A minibinder against the alpha-ribazole phosphatase of Solitalea

This site on the alpha-ribazole phosphatase of Solitalea posed a problem of mixed chemistry. Aromatic and other nonpolar side chains lay among charges of both signs, so a binder had to cover greasy surface while keeping nearby charges paired or in water.

Target sequence: MDIYLIRHSEVETDKGICYGQSDVDVNANLLNATIEHLIGFLPKQKVVYSSPLKRCALLAESLADEVYFDDYLKEMDFGNWELKAWTEIDKEELDLWMEDFVNVQASGGESFDQLHQRVATFMEEMTNEFEAENVVIISHAGVIRSILCEVLQIPLINAFKLAIDYSSVSKLKYNKGYWSVEFINHKF

Starting binder sequence: QKEKDREEESSEADEEMEKMLEEYMEEARELIEELEKSGGGDSEDIEKALKAAERKVRVLKAFYDEME

Modelled complex:
């Protein structure tokens, strides 16, 4: 099984705002450019999974007539911090979270470990339920980093050592419980 | 006009974030200085506190730069 992890294209919103699962818009020109590159790059026969958030869904729907949306592919839930500027988030809450973002939940949201657990559940179910040769997963940087950390046995605290750019493709291979990485962060 | 407004907001956001990161580091240094004046800090604990502050600054910067 070949698995293509794709980060959505750039969003159409203000810099420095915490978004998480808030359903922000995409830049239409950058979305269209991403679609054109991916059509020429991806295999024709594929099963497409996607986060239901618009920044992923619009891309996924351009790649296949039938898309399997899954809430477990959503970005980290930042809870009460969402739609605030990062600089305006409560300093005491932010300080505790910065000490250990893996285990400390965002206020009213989730920790990175909780994101990792739901993503790992999705990956296990997907690999057990389908025997497709090519799978495409349209998701967010946090989710893609979480998957790569699992496959490569990288501690979650080191997830940001992995560069995952907008519109990038990372490719995995899976065969009977064995994982390997073909490439990470391929850009067009 | 909209593009100029976004570029101005982006530059202001970056300046605010850099100021916030500097404030985190300055607070850590001030706490360490207070401990040293009182004779209550051992050098291993002081170094650990400074490295913890540096790690926190790197985490916040990483999430800020992602713009999810």
């Amino acid at each position: 099984m070949d698995i293509y992890l794709i980060r959505h294209s750039e969003v159409e919103t203000d810099k420095g705002i915490c978004y998480g699962q808030s359903d922000v818009d995409v830049n239409a020109n950058l979305l269209n450019a991403t679609i054109e590159h991916l059509i020429g790059f991806l295999p024709k026969q594929k099963v497409v999974y996607s986060s239901p958030l618009k920044r992923c869904a619009l891309l996924a729907e351009s790649l296949a007539d039938e898309v399997y949306f899954d809430d477990y592919l959503k970005e980290m839930d930042f809870g009460n911090w969402e739609l605030k500027a990062w600089t305006e988030i409560d300093k005491e809450e932010l300080d505790l979270w910065m000490e250990d973002f893996v285990n400390v939940q965002a206020s009213g949201g989730e920790s990175f470990d909780q994101l990792h657990q739901r993503v790992a559940t999705f990956m296990e179910e997907m690999t057990n339920e389908f025997e497709a040769e090519n799978v495409v997963i349209i998701s967010h940087a946090g989710v893609i980093r979480s998957i790569l950390c699992e496959v490569l046995q990288i501690p979650l605290i080191n997830a940001f050592k992995l560069a995952i750019d907008y519109s990038s493709v990372s490719k995995l291979k899976y065969n009977k419980g064995y994982w390997s990485v073909e490439f990470i962060n391929h850009k067009f | 006009q909209k593009e100029k407004d976004r570029e101005e907001e982006s530059s202001e956001a970056d300046e605010e974030m850099e100021k916030m990161l500097e404030e985190y580091m300055e607070e850590a240094r001030e706490l360490i200085e207070e401990l040293e004046k009182s004779g209550g800090g051992d050098s291993e604990d002081i170094e650990k506190a400074l490295k913890a502050a540096e790690r926190k600054v790197r985490v916040l910067k990483a999430f800020y730069d992602e713009m999810e």

All structures and outcomes described here came from computation, and none was checked by experiment.

The starting binder had two helices. The first ran past the target's K15, T87 and K91. The second set V59, L60, F63 and Y64 against a nonpolar patch formed by the target's F78, W86, L94, W97, M98, F101 and F160, while the binder's E66 formed salt bridges with target R7 and R145. Each mutant was made from the best design so far and compared with it.

The first mutant, K56→R/F63→I/E66→H, had weaker predicted binding. In the second helix, F63 had reached the target's F78, W86, W97, F101 and F160, whereas the smaller isoleucine touched only the tryptophans. H66 gave up the salt bridges to the target's arginines, though it gained a hydrogen bond to target D165, and R56 lost the lysine's salt bridges to target D95 and E99. Any of these losses could have contributed, and the starting design was retained.

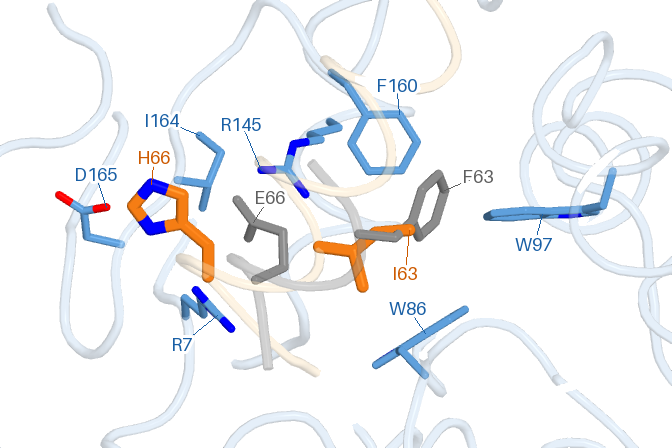
E66→H and F63→I near target R7, W86, W97 and R145, with old side chains in gray, new ones in orange and target residues in blue. Dashes in these pictures mark polar contacts in a single prediction; the discussion ignores those that don't recur across predictions.

With E9→K/Y24→W/L60→E, predicted binding was much weaker. The model could not place this mutant reliably, so its contacts were unknown. Previously, the binder's E9 had sat near the like charge of target D14, Y24 had rested against target K91 and M98, and L60 against target W86, L94 and M98. Burying a carboxylate among those last residues would be costly, making L60→E a plausible cause.

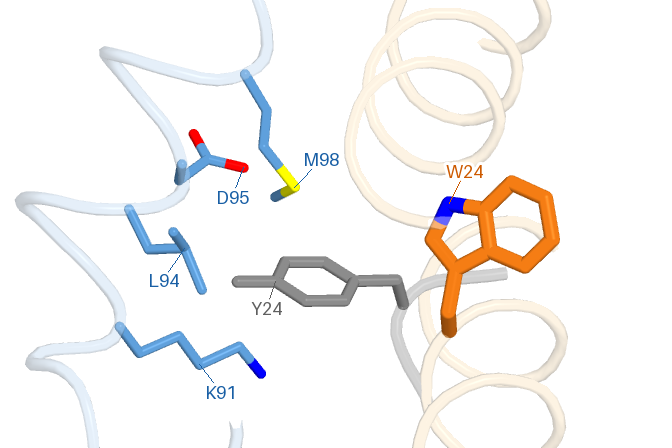
Y24→W near target K91, L94, D95 and M98, with the mutant laid onto the earlier design's pose.

The single replacement M67→Q improved predicted binding. In the binder's C-terminal tail, methionine had found no lasting partner, but Q67 made a backbone hydrogen bond with target Y19. A polar residue probably suited this loop of the target better. Although the binder's salt bridges from E27 to target K91 and from K56 to target E99 disappeared, this became the best design so far.

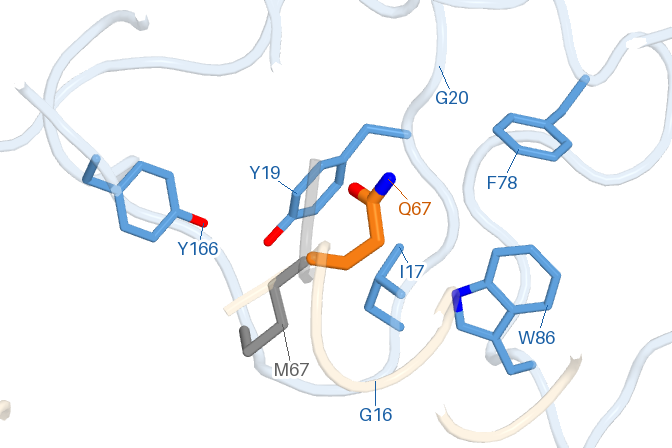
M67→Q beside target G16, I17, Y19 and G20.

Predicted binding fell sharply for D14→K/V59→I/Y64→A. The binder's D14, in the first helix, had formed a salt bridge with target K15; lysine offered a like charge instead and lost the contact. A64 still touched target W86 but no longer reached K15 and G16 as the tyrosine had. I59 added target M98 and F160 to the valine's contacts with W97 and F101, yet the mutant was dropped, perhaps having lost too much grip around target K15.

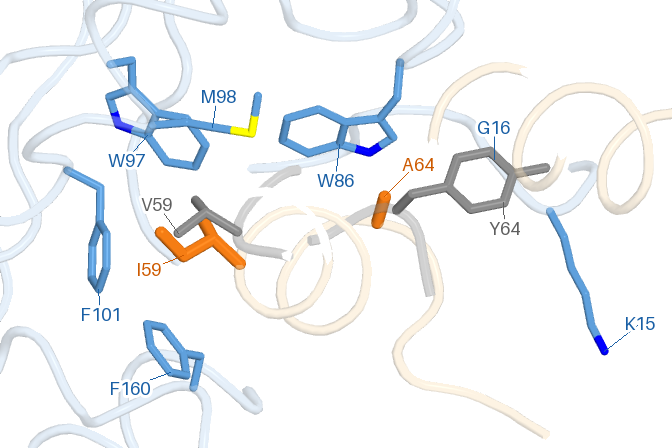
V59→I and Y64→A among target K15, G16, W86, W97 and F101.

V59→M/Y64→Q reduced predicted binding. Methionine extended to target M98 and F160, while glutamine kept none of the tyrosine's contacts. The binder's L60 also lost target W86, and its F63 lost target F78. The missing ring or crowding at position 59 could have loosened this cluster, but the two effects could not be separated.

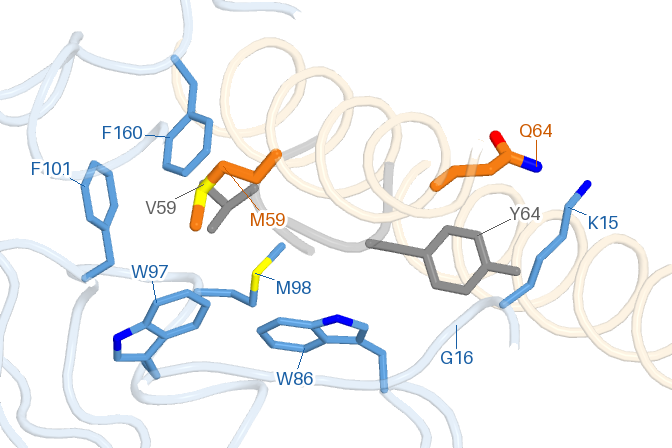
V59→M and Y64→Q with target K15, G16, W86, M98 and F160.

The mutant E9→Q/L60→E/E66→S was predicted to bind far more weakly. No dependable bound arrangement emerged. Glutamine removed a charge near target D14, but position 60 again carried an acid where leucine had met nonpolar surface, and serine could not replace the salt bridges to target R7 and R145. Either of the latter changes might have explained the result.

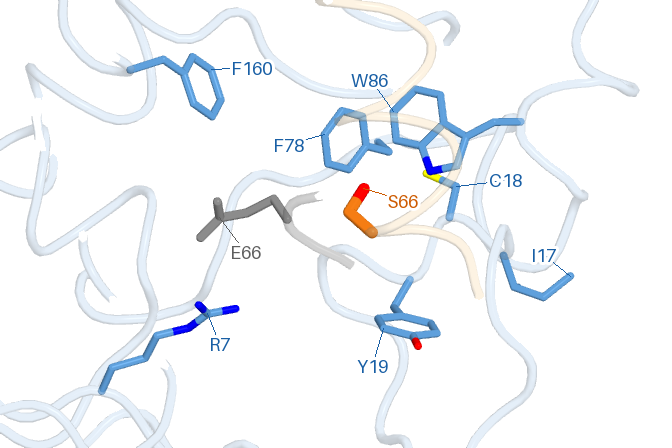
E66→S near target R7 and F160, with the mutant superimposed on the earlier design's pose.

For E9→Q/A62→N/E66→D, predicted binding was stronger. Q9 lay against target D14 and hydrogen-bonded to the backbone of target K15, presumably relieving the glutamate's repulsion. N62 touched target F160, as alanine had. The shorter D66 preserved the salt bridges to target R7 and R145 and the backbone hydrogen bond with R7, while exchanging contact with target A141 for F160. No replacement could be credited alone, and all three joined Q67 in the best design so far.

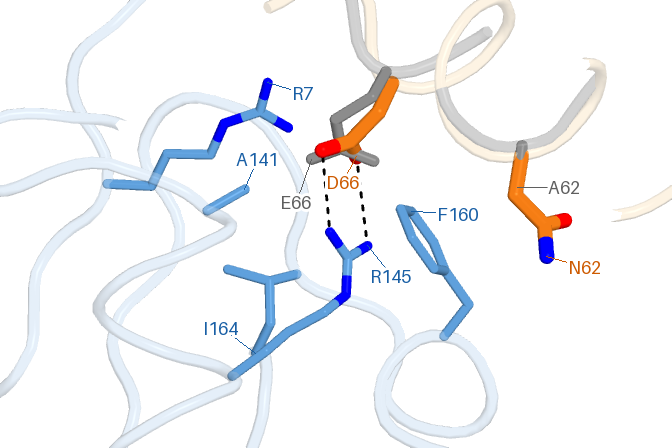
E66→D and A62→N beside target R7, R145 and F160.

M20→H left predicted binding essentially unchanged. Both side chains rested against target T87 from the first helix, suggesting that this spot tolerated a polar ring. A few contacts elsewhere dropped away without evident cost, and methionine was kept.

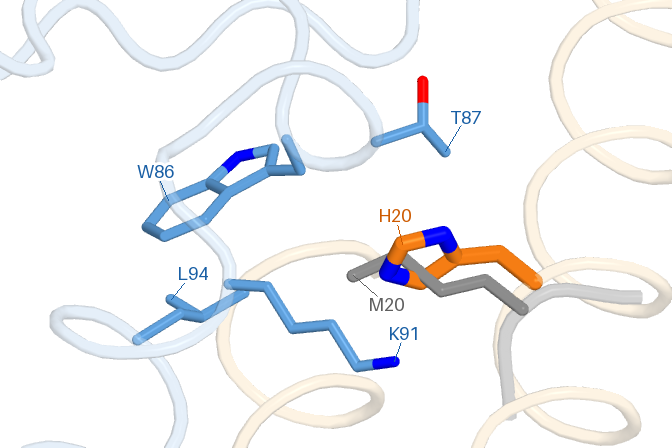
M20→H near target W86, T87, K91 and L94.

A53→Q made little difference to predicted binding. Neither residue engaged the target from this point on the second helix. The tail's contacts shifted, with the binder's E68 losing its links to target R7 and H8, but the replacement offered no advantage and was not kept.

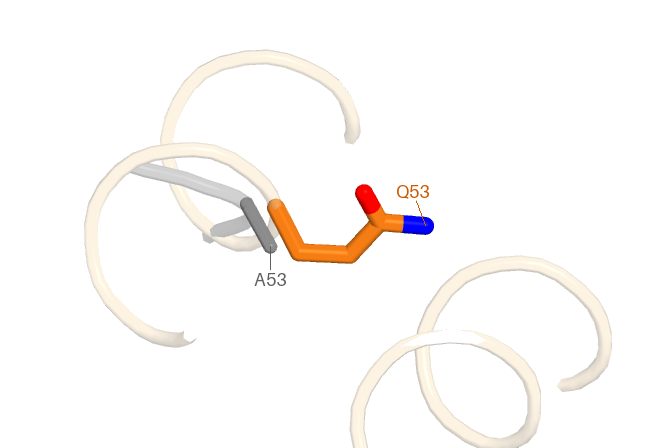
A53→Q, with no target residue close enough to be drawn.

After E16→K/V59→L/D66→K, predicted binding was greatly reduced. K66 found a salt bridge with target D165, but forfeited those with R7 and R145 and brought a positive charge toward these arginines, a likely liability. The binder's K16 still touched target T87 without the glutamate's hydrogen bond, and L59 spread onto target M98 and F160. The binder's Q9, S10 and A13 also lost contacts with target K15.

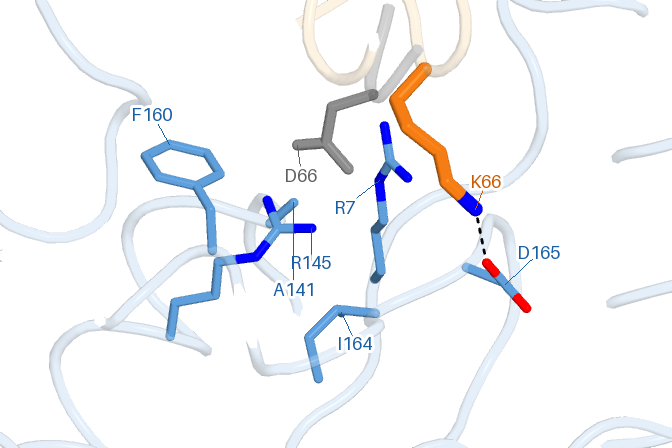
D66→K among target R7, R145 and D165.

Predicted binding stayed about the same with A52→R. Alanine had been out of contact, whereas arginine reached from the second helix to form a salt bridge with target E99. Ion pairs at the edge of an interface compete with water, which may explain why this one earned nothing. Alanine remained.

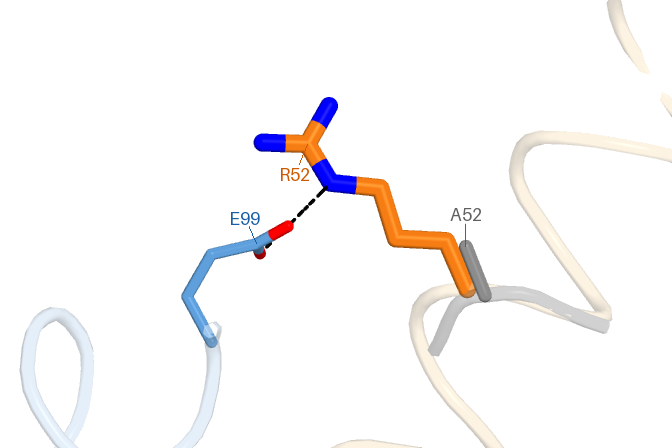
A52→R beside target E99.

E26→A was likewise neutral for predicted binding. This first-helix position had no persistent contact with the target before or after, so its charge seemed unimportant to the interface. The best design so far stood.

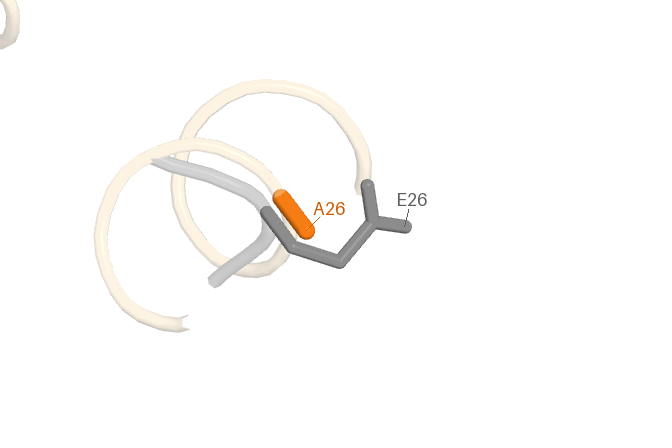
E26→A, with no target residue within drawing distance.

Y24→D/V59→L/L60→W gave much weaker predicted binding. The mutant had no trustworthy modelled position on the target. The binder's Y24 had lain against target D95 and M98, where aspartate would remove a ring and approach a like charge. Enlarging both 59 and 60 may also have overfilled the space beside target W86, L94 and W97.

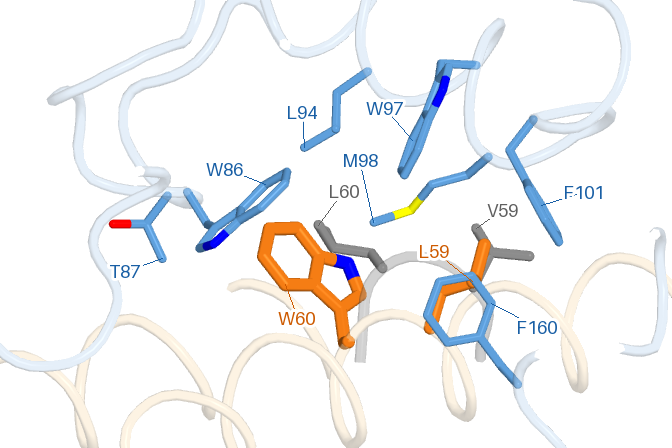
L60→W and V59→L among target W86, L94, W97, M98 and F101.

N62→L had no appreciable effect on predicted binding. Leucine touched target F160 just as asparagine had, so a greasier side chain apparently added little there. The tail rearranged its contacts again, and asparagine was retained.

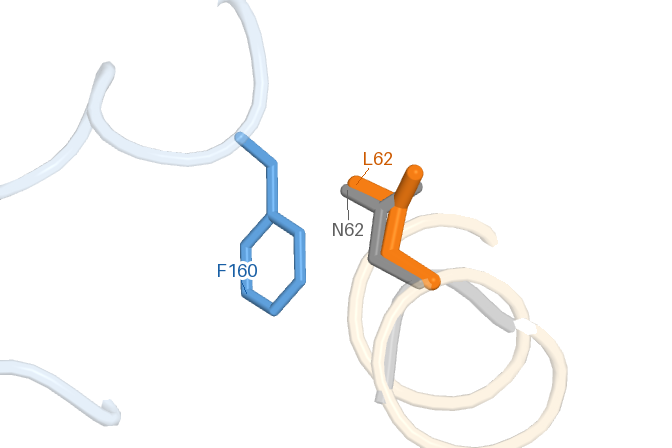
N62→L against target F160.

With E16→K/K56→A, predicted binding improved. The binder's K16 stayed against target T87 but lost the hydrogen bond, while A56 remained against target M98 and E99 without the salt bridge to D95. The binder's E68 leaned more closely on target R7, but the contacts did not readily explain the gain. E16→K had also appeared in a much poorer mutant, so its own effect remained uncertain. Both replacements were kept.

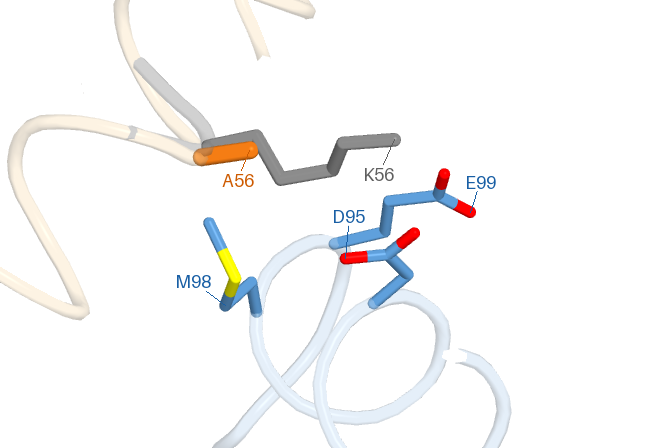
K56→A near target D95, M98 and E99.

This was the best design overall, carrying E9→Q/E16→K/K56→A/A62→N/E66→D/M67→Q. Its predicted binding was far stronger than at the start, and its interface was modelled with confidence.

Final binder sequence: QKEKDREEQSSEADEKMEKMLEEYMEEARELIEELEKSGGGDSEDIEKALKAAERAVRVLKNFYDDQE

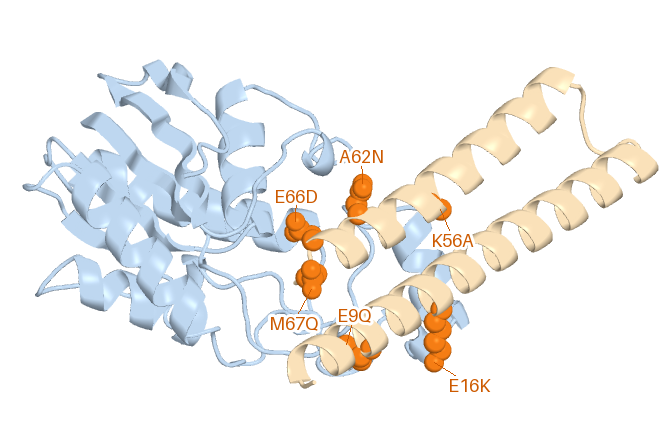
The final complex, with the target in pale blue, the binder in pale orange and side chains that differ from the start as orange spheres.

Taken together, the predictions favored a fitted nonpolar core of binder V59, L60, F63 and Y64 against the target patch around W86 and W97, with Y24 beside target M98. They favored an acid at binder position 66 facing target R7 and R145, binder D14 paired with target K15, a neutral glutamine at 9 beside target D14, and a glutamine at 67 by target Y19. Binder positions 20, 26, 52, 53 and 62 tolerated the replacements tried, and peripheral salt bridges seemed dispensable. The changes to avoid were charge or extra bulk at 60, larger residues at 59, loss of the rings at 63 and 64, and loss of the acids at 14 and 66, although each of these warnings rested on mutants with several replacements.